# Mutating a minibinder against a Vibrionaceae membrane protein

The target is a membrane protein from the Vibrionaceae, and the sequence used here may be just one domain of it.

Target sequence: MDVSRWEQLTLRALHSEREDNPSIAVVHYQLALAESQQLTPMKGTRDELEELLTIKVMSCHNLANFWRNQGDDEFELKYLQLASEQVMAMVPQCPRRNCESFIASLGCCKSALIEFLKRHPNPIVARQVENINVSNQCELIARFRLH

Starting binder, 94 residues: MTEKEQRELSRNEIALLIRELQKFVDALDDEGITPEEVKAAIKALMKVVENYPEFVEFLEDLLEIADDDNGDFDVEDILRILRLLIKRVQEFLQ

Backbone model:
């Protein structure tokens, strides 16, 4: 899995945002997200799957953070929700021995939504976050939650 | 285009660009616009700004994103991004 284009687009976005050029930054964040959705694991190894999960979550959270910094809580939420949706869509590809990466990624996504709710209380979103039940998405997550 | 030539663009040219961008954003804010109409409108705007390579490149990237996505990147994303662009261009008038 070659991540060099994703890295380049992400670095350009971060640079543009630091230079106070948000229109260019957001376009590069969006191109990075699109690249993350096109990446295909070549070998399906534990390390490759973990890297892919990290890239997908980071791409969404970069956009969420961007829109938060612009004061757009609607679009911040959009991309926070997209992050968890993308991780959950990958659950069927989880090898039984690699659930730790999915637990960590789902936990990161859920934590970001909880932090959003502290700043912007929303009962509908709060129920959605509670319904992001890791036990329904991965067998190992369900087993750990019983303990 | 050199930095000096970019800085020497007339205030009238910048004002016309802002007006065209604002008209474009207002047209996209209309309910019922289809994805094909959005793409056609972006291509039409590229023609208006064809002498400004930075804006052409920006709009080409925007069109690429719109072509790749089937639901998560929509007219609302494009409107917000274009409003950021308009704000940036308006700063050159100040």
């Amino acid at each position: 899995m070659d991540v060099s284009r994703w890295e380049q687009l992400t670095l350009r976005a971060l640079h543009s945002e630091r230079e106070d050029n948000p229109s260019i930054a957001v376009v590069h964040y969006q191109l990075a997200l699109a690249e993350s959705q096109q990446l295909t694991p070549m070998k399906g190894t534990r390390d490759e799957l973990e890297e892919l999960l990290t890239i997908k979550v980071m791409s969404c959270h970069n956009l969420a953070n961007f829109w938060r910094n612009q004061g757009d809580d609607e679009f911040e939420l959009k991309y926070l929700q997209l992050a968890s949706e993308q991780v959950m869509a990958m659950v069927p590809q989880c090898p039984r021995r690699n659930c730790e990466s999915f637990i960590a990624s789902l936990g990161c996504c859920k934590s970001a939504l909880i932090e959003f709710l502290k700043r912007h209380p929303n009962p509908i979103v709060a129920r959605q976050v509670e319904n992001i039940n890791v036990s329904n998405q991965c067998e190992l997550i369900a087993r750990f939650r019983l303990h | 285009m050199t930095e000096k030539e970019q800085r020497e663009l007339s205030r009238n040219e910048i004002a016309l660009l802002i007006r065209e961008l604002q008209k474009f954003v207002d047209a996209l804010d209309d309910e019922g616009i289809t994805p094909e109409e959005v793409k056609a409108a972006i291509k039409a705007l590229m023609k208006v700004v064809e002498n400004y390579p930075e804006f052409v490149e920006f709009l080409e990237d925007l069109l690429e994103i719109a072509d790749d996505d089937n639901g998560d990147f929509d007219v609302e994303d494009i409107l917000r991004i274009l409003r950021l662009l308009i704000k940036r261009v308006q700063e050159f008038l100040q």

The site is mostly helical. One stretch of the target, from about P22 to Q38, offers small hydrophobic and polar side chains. A second adds the aromatic F66, W67, F75 and Y79, along with the charged D72, E74 and K78. The binder meets them with helices 4 and 5 and the loop between the two.

All structures and outcomes here are computed, and none has been tested in the lab. Each mutant is made from the best design so far, called the reference, and compared with it.

## I81Y

What happens when isoleucine in binder helix 5 becomes a larger, aromatic tyrosine?

Result: Predicted affinity is far lower. I81 rests against target V26, whereas the tyrosine mutant cannot be placed on the target with confidence. The ring may be too bulky for this spot, though there is no reliable structure to show it.

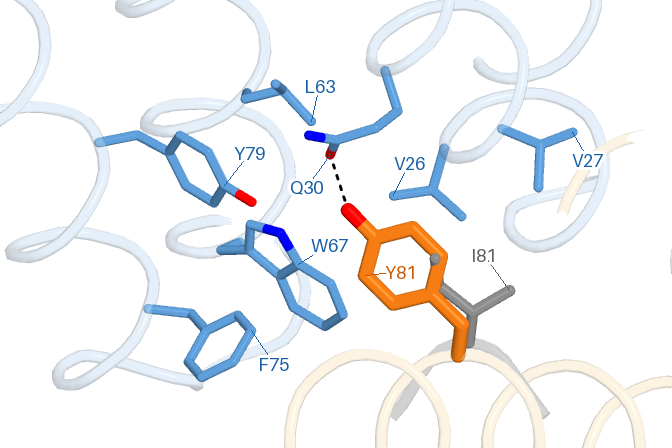
I81Y, with the old side chain in gray, the new one in orange and target residues, including V26, V27 and W67, in blue. Only one of the repeated predictions is pictured each time, with dashes for its possible hydrogen bonds; the text counts only contacts that most of the models share.

## I65V

Does trimming one carbon from this isoleucine in binder helix 4 matter?

Result: The predicted effect is neutral. Valine keeps the contacts with target Q30 and L31 but no longer reaches V27. Binder D61 also loses V27, while binder F58 picks up target I24. A slightly smaller hydrophobic group seems adequate, and I65 stays.

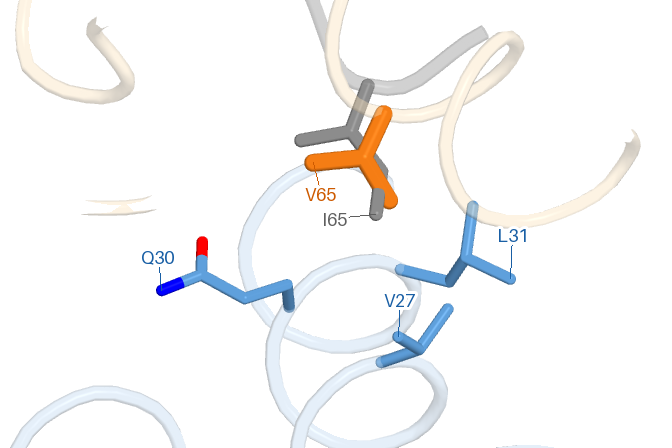
I65V with target V27, Q30 and L31.

## L84V

How does a shorter, β-branched side chain fare at this position in binder helix 5?

Result: The mutation is expected to reduce affinity. Valine touches the same target residues as leucine: P22, S23, F66 and W67. Binder L85 and R88 even gain contacts, with target S23 and D20 respectively. The contacts do not explain the loss, but valine may fill the space less snugly or suit the helix less well.

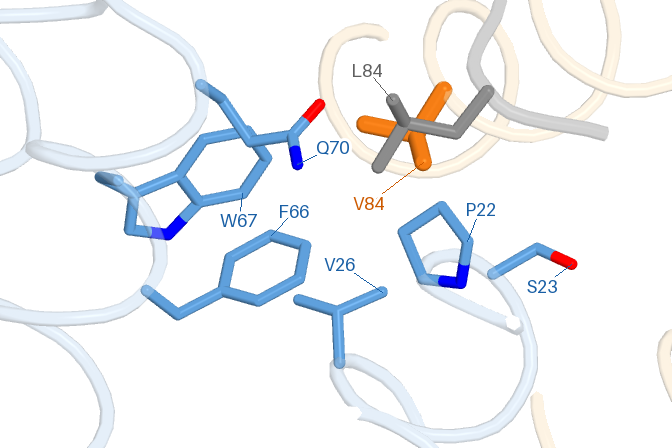
L84V with target P22, S23, F66 and W67.

## R88Q

What if a charged arginine late in binder helix 5 becomes a neutral glutamine?

Result: Predicted affinity is higher. Arginine only grazes target D20, N21 and S23. Glutamine hydrogen-bonds to N21 and S23, including the S23 backbone, and lies against N21 and P22. Its amide can both donate and accept hydrogen bonds, which probably suits this polar start of a target helix.

Nearby, binder F58 gains target I24, and L85 replaces L84 against target S23. R88Q is carried forward as the new reference.

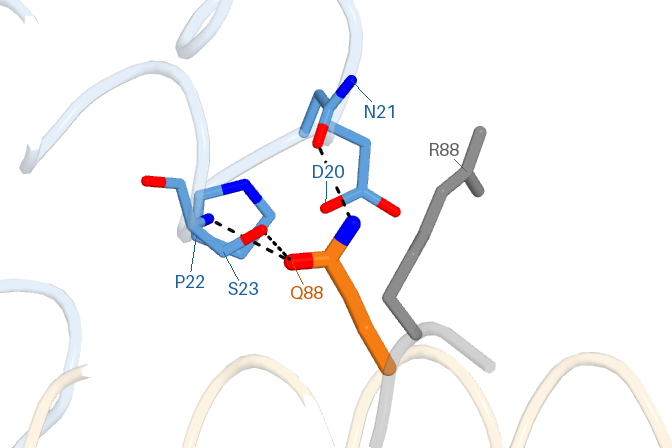
R88Q with target D20, N21, P22 and S23.

## Q88H

Can histidine, another polar side chain, stand in for the new glutamine?

Result: The predicted effect is strongly negative. Histidine keeps a hydrogen bond to target N21 but loses the bonds to S23 and the packing against N21 and P22. Binder F58 also leaves target I24. A rigid ring probably cannot place its polar atoms where the flexible amide does.

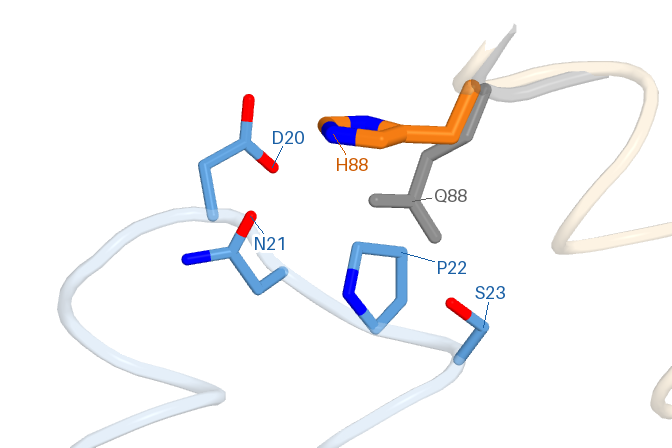
Q88H with target N21, P22 and S23.

## D72T

What comes of removing a negative charge from the loop between binder helices 4 and 5?

Result: Predicted affinity is about the same. Both residues form a backbone hydrogen bond with target K78 and touch L82. Threonine removes a close approach of like charges with target E85, but that repulsion appears to cost little. The binder keeps its aspartate.

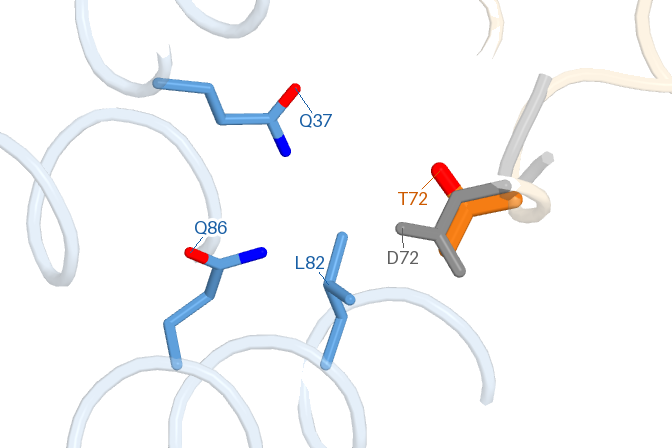
Binder D72T with target Q37, L82 and Q86.

## D77E

What if this acidic side chain in binder helix 5 grows by one carbon?

Result: Affinity is expected to fall sharply. Aspartate touches target F75, forms a salt bridge with K78 and hydrogen-bonds to Y79. Glutamate keeps all of that and adds hydrogen bonds to Q30 and W67, plus packing against W67 and Y79. Meanwhile, binder D72 loses target K78 and L82.

The richer contacts do not account for the drop. One possibility is that reaching deeper among the aromatics buries the charge at too high a cost.

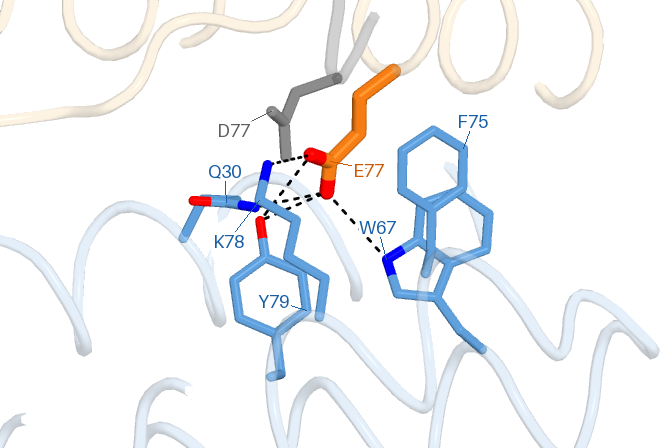
D77E with target Q30, W67, F75, K78 and Y79.

## Q88I

How does the binder respond to a branched hydrophobic residue at position 88?

Result: Predicted affinity is much lower. No trustworthy arrangement of the complex emerges, so new contacts cannot be described. Isoleucine has no polar group to replace glutamine's bonds to target N21 and S23, which may be part of the reason.

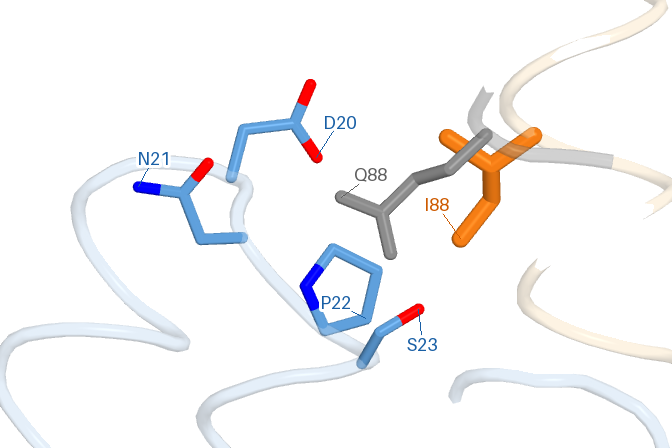
Q88I with target N21, P22 and S23.

## Q88M

What about methionine, which is unbranched and flexible like glutamine?

Result: The predicted effect is negative. Methionine merely brushes target N21 and S23, and the hydrogen bonds disappear. Binder L84 regains target S23, while F58 loses I24. Together with the other variants here, this suggests that both the amide and its reach matter.

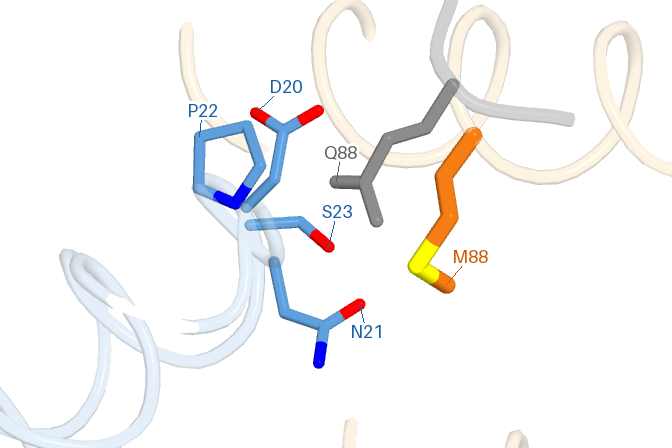
Q88M with target N21, P22 and S23.

## D74Q

What does a neutral amide do in place of this aspartate in the binder's loop?

Result: This mutant has lower predicted affinity. D74 makes only glancing contact with target K78, and glutamine has no lasting contact at all. Binder D72 gains a hydrogen bond to target Q37 and moves away from E85. Aspartate may offer a loose attraction to the lysine or help shape the loop.

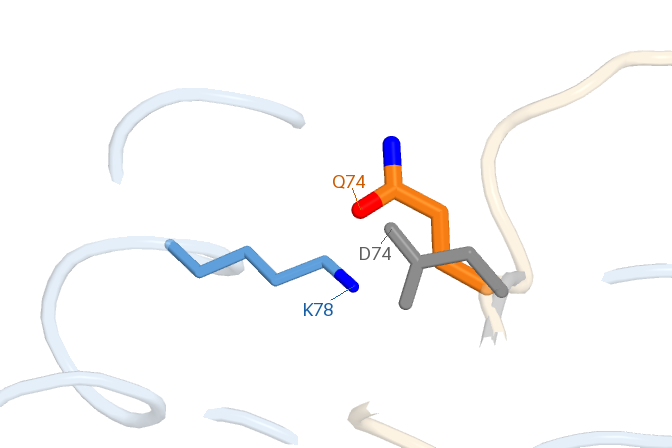
D74Q with target K78.

## A41E

Does adding a negative charge to binder helix 3 make a difference?

Result: The mutation is expected to enhance affinity. Neither alanine nor glutamate holds a contact with the target, and the only change is that binder L84 touches target S23 again. That hardly explains the gain, which may come indirectly through the binder's fold or overall charge. The reference now carries R88Q+A41E.

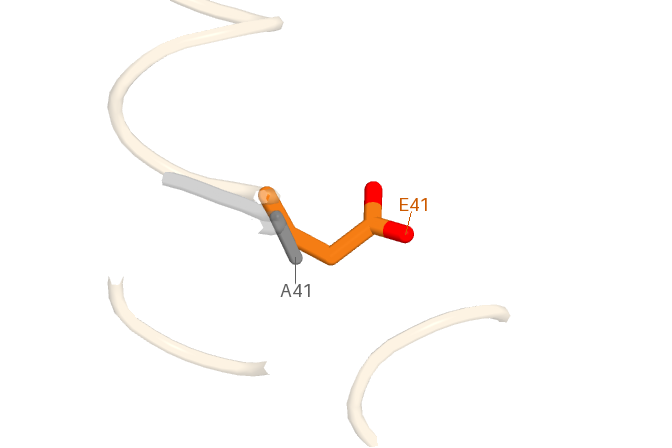
A41E, with no target residue close enough to be drawn.

## A15E

What does the same substitution do in binder helix 2?

Result: There is essentially no change in predicted affinity. Position 15 stays off the interface with either side chain, so extra negative charge does not seem to help wherever it is placed. A15 is retained.

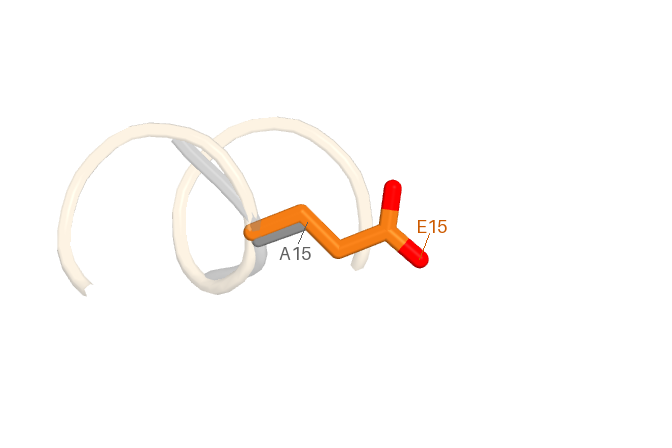
A15E, with no target residue close enough to be drawn.

## M1G

Does it matter if the binder's first residue loses its side chain?

Result: The predicted effect is negligible. Neither residue engages the target. Binder L84 loses target P22 and S23 at no evident cost, a reason not to read much into those contacts coming and going. M1 stays.

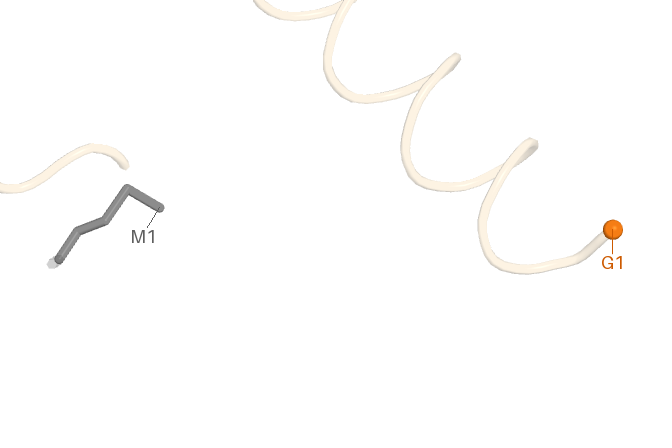
M1G, with the old binder laid onto the new pose and no target residue close enough to be drawn.

## D68P

What happens when proline replaces an aspartate at the end of binder helix 4?

Result: Predicted affinity goes down. In the reference, D68 only skims target A34 and Q38, and proline makes no lasting contact. Binder L84 loses target S23, and binder D72 moves away from target E85. Proline lacks a backbone NH and restricts the chain, so it may distort the helix end and the following loop.

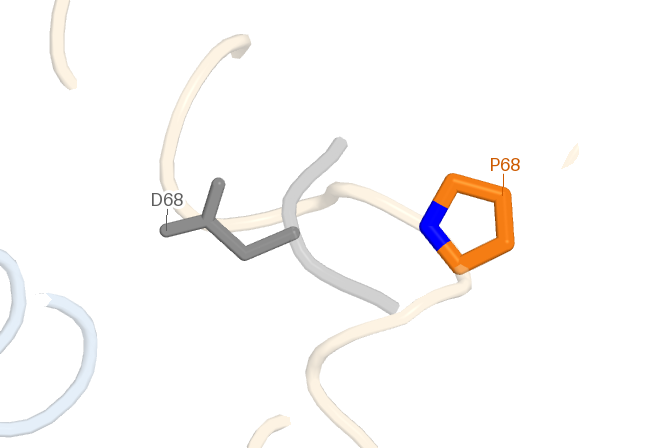
D68P, with the old binder laid onto the new pose and no target residue close enough to be drawn.

## F58L

Can leucine take the place of phenylalanine in binder helix 4?

Result: The swap is expected to reduce affinity. Both side chains lie against target S23 and V27, and the only contact lost is between binder L84 and target S23. The contacts say little here, but the broad ring may cover this surface more fully.

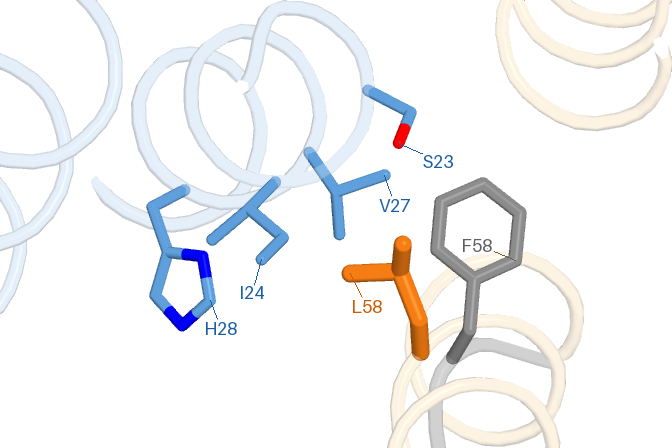
F58L with target S23, I24, V27 and H28.

## D77L

What if binder position 77 becomes hydrophobic?

Result: Predicted affinity holds roughly level, and D77 stays. Leucine gives up the salt bridge with target K78 and the hydrogen bond to Y79. It rests against Q30 and F75, while binder I81 gains target V27, so packing may make up for the missing polar bonds.

Binder D72 loses target K78 and L82 here too, which suggests that this loss alone was not what hurt D77E.

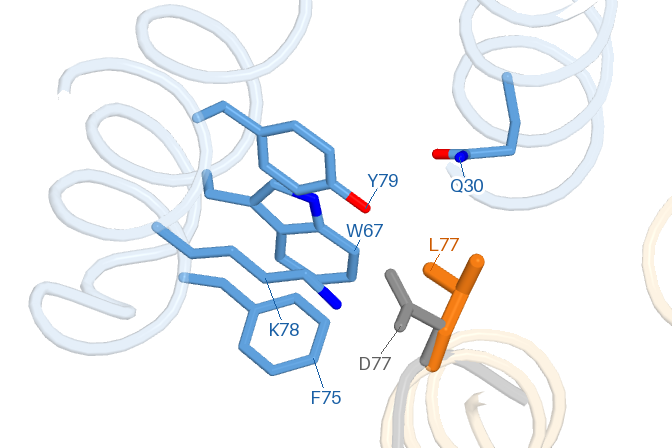
D77L with target Q30, F75, K78 and Y79.

## R80S

How does a small serine compare with this arginine in binder helix 5?

Result: The predicted effect is large and negative. Arginine lies along target W67, D72 and F75 and forms salt bridges with target D72 and E74. Serine still touches the two aromatics but loses both bridges, probably the main cost. Binder E76 also loses target F75, and L84 trades target P22 and S23 for Q70.

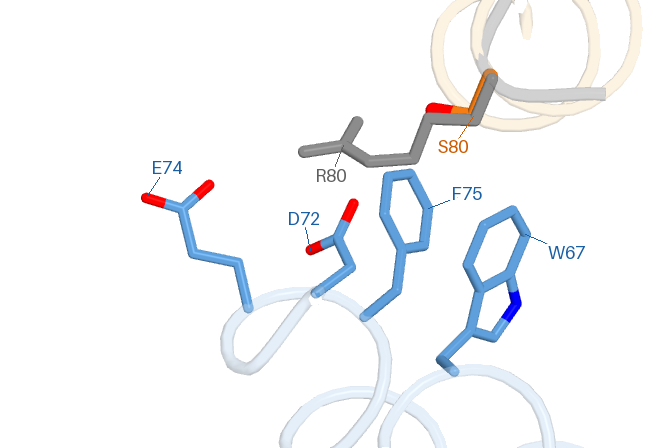
R80S with target W67, D72, E74 and F75.

## What this target wants from a binder

The best design is R88Q+A41E. It ranks far above the starting binder in predicted affinity, and its interface is modelled with confidence.

Final sequence: MTEKEQRELSRNEIALLIRELQKFVDALDDEGITPEEVKAEIKALMKVVENYPEFVEFLEDLLEIADDDNGDFDVEDILRILRLLIKQVQEFLQ

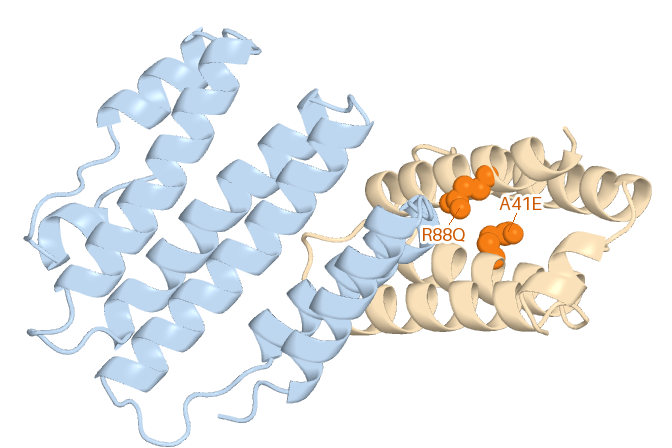
The final complex, with the target in pale blue, the binder in pale orange and the side chains that differ from the start as orange spheres.

The predictions favor an interface carried largely by binder helix 5. Position 80 does best with a long, positive side chain that crosses target W67 and F75 to meet the acidic D72 and E74. Position 88 prefers glutamine, whose amide bonds to target N21 and S23, over arginine, histidine, methionine or isoleucine. Between them, hydrophobic size appears to matter: isoleucine at 81 against target V26, and leucine at 84 against target F66 and W67.

On binder helix 4, the predictions favor phenylalanine at 58 over target S23 and V27, while 65 accepts isoleucine or valine. Binder position 72 tolerates aspartate or threonine, and 77 aspartate or leucine. Away from the interface, glutamate is favored at 41, for reasons the contacts do not reveal.

The computed results argue against tyrosine at binder position 81, smaller residues at 58, 80 or 84, proline at 68 and glutamine at 74. They also disfavor glutamate at 77, where extra contacts come with much lower predicted affinity.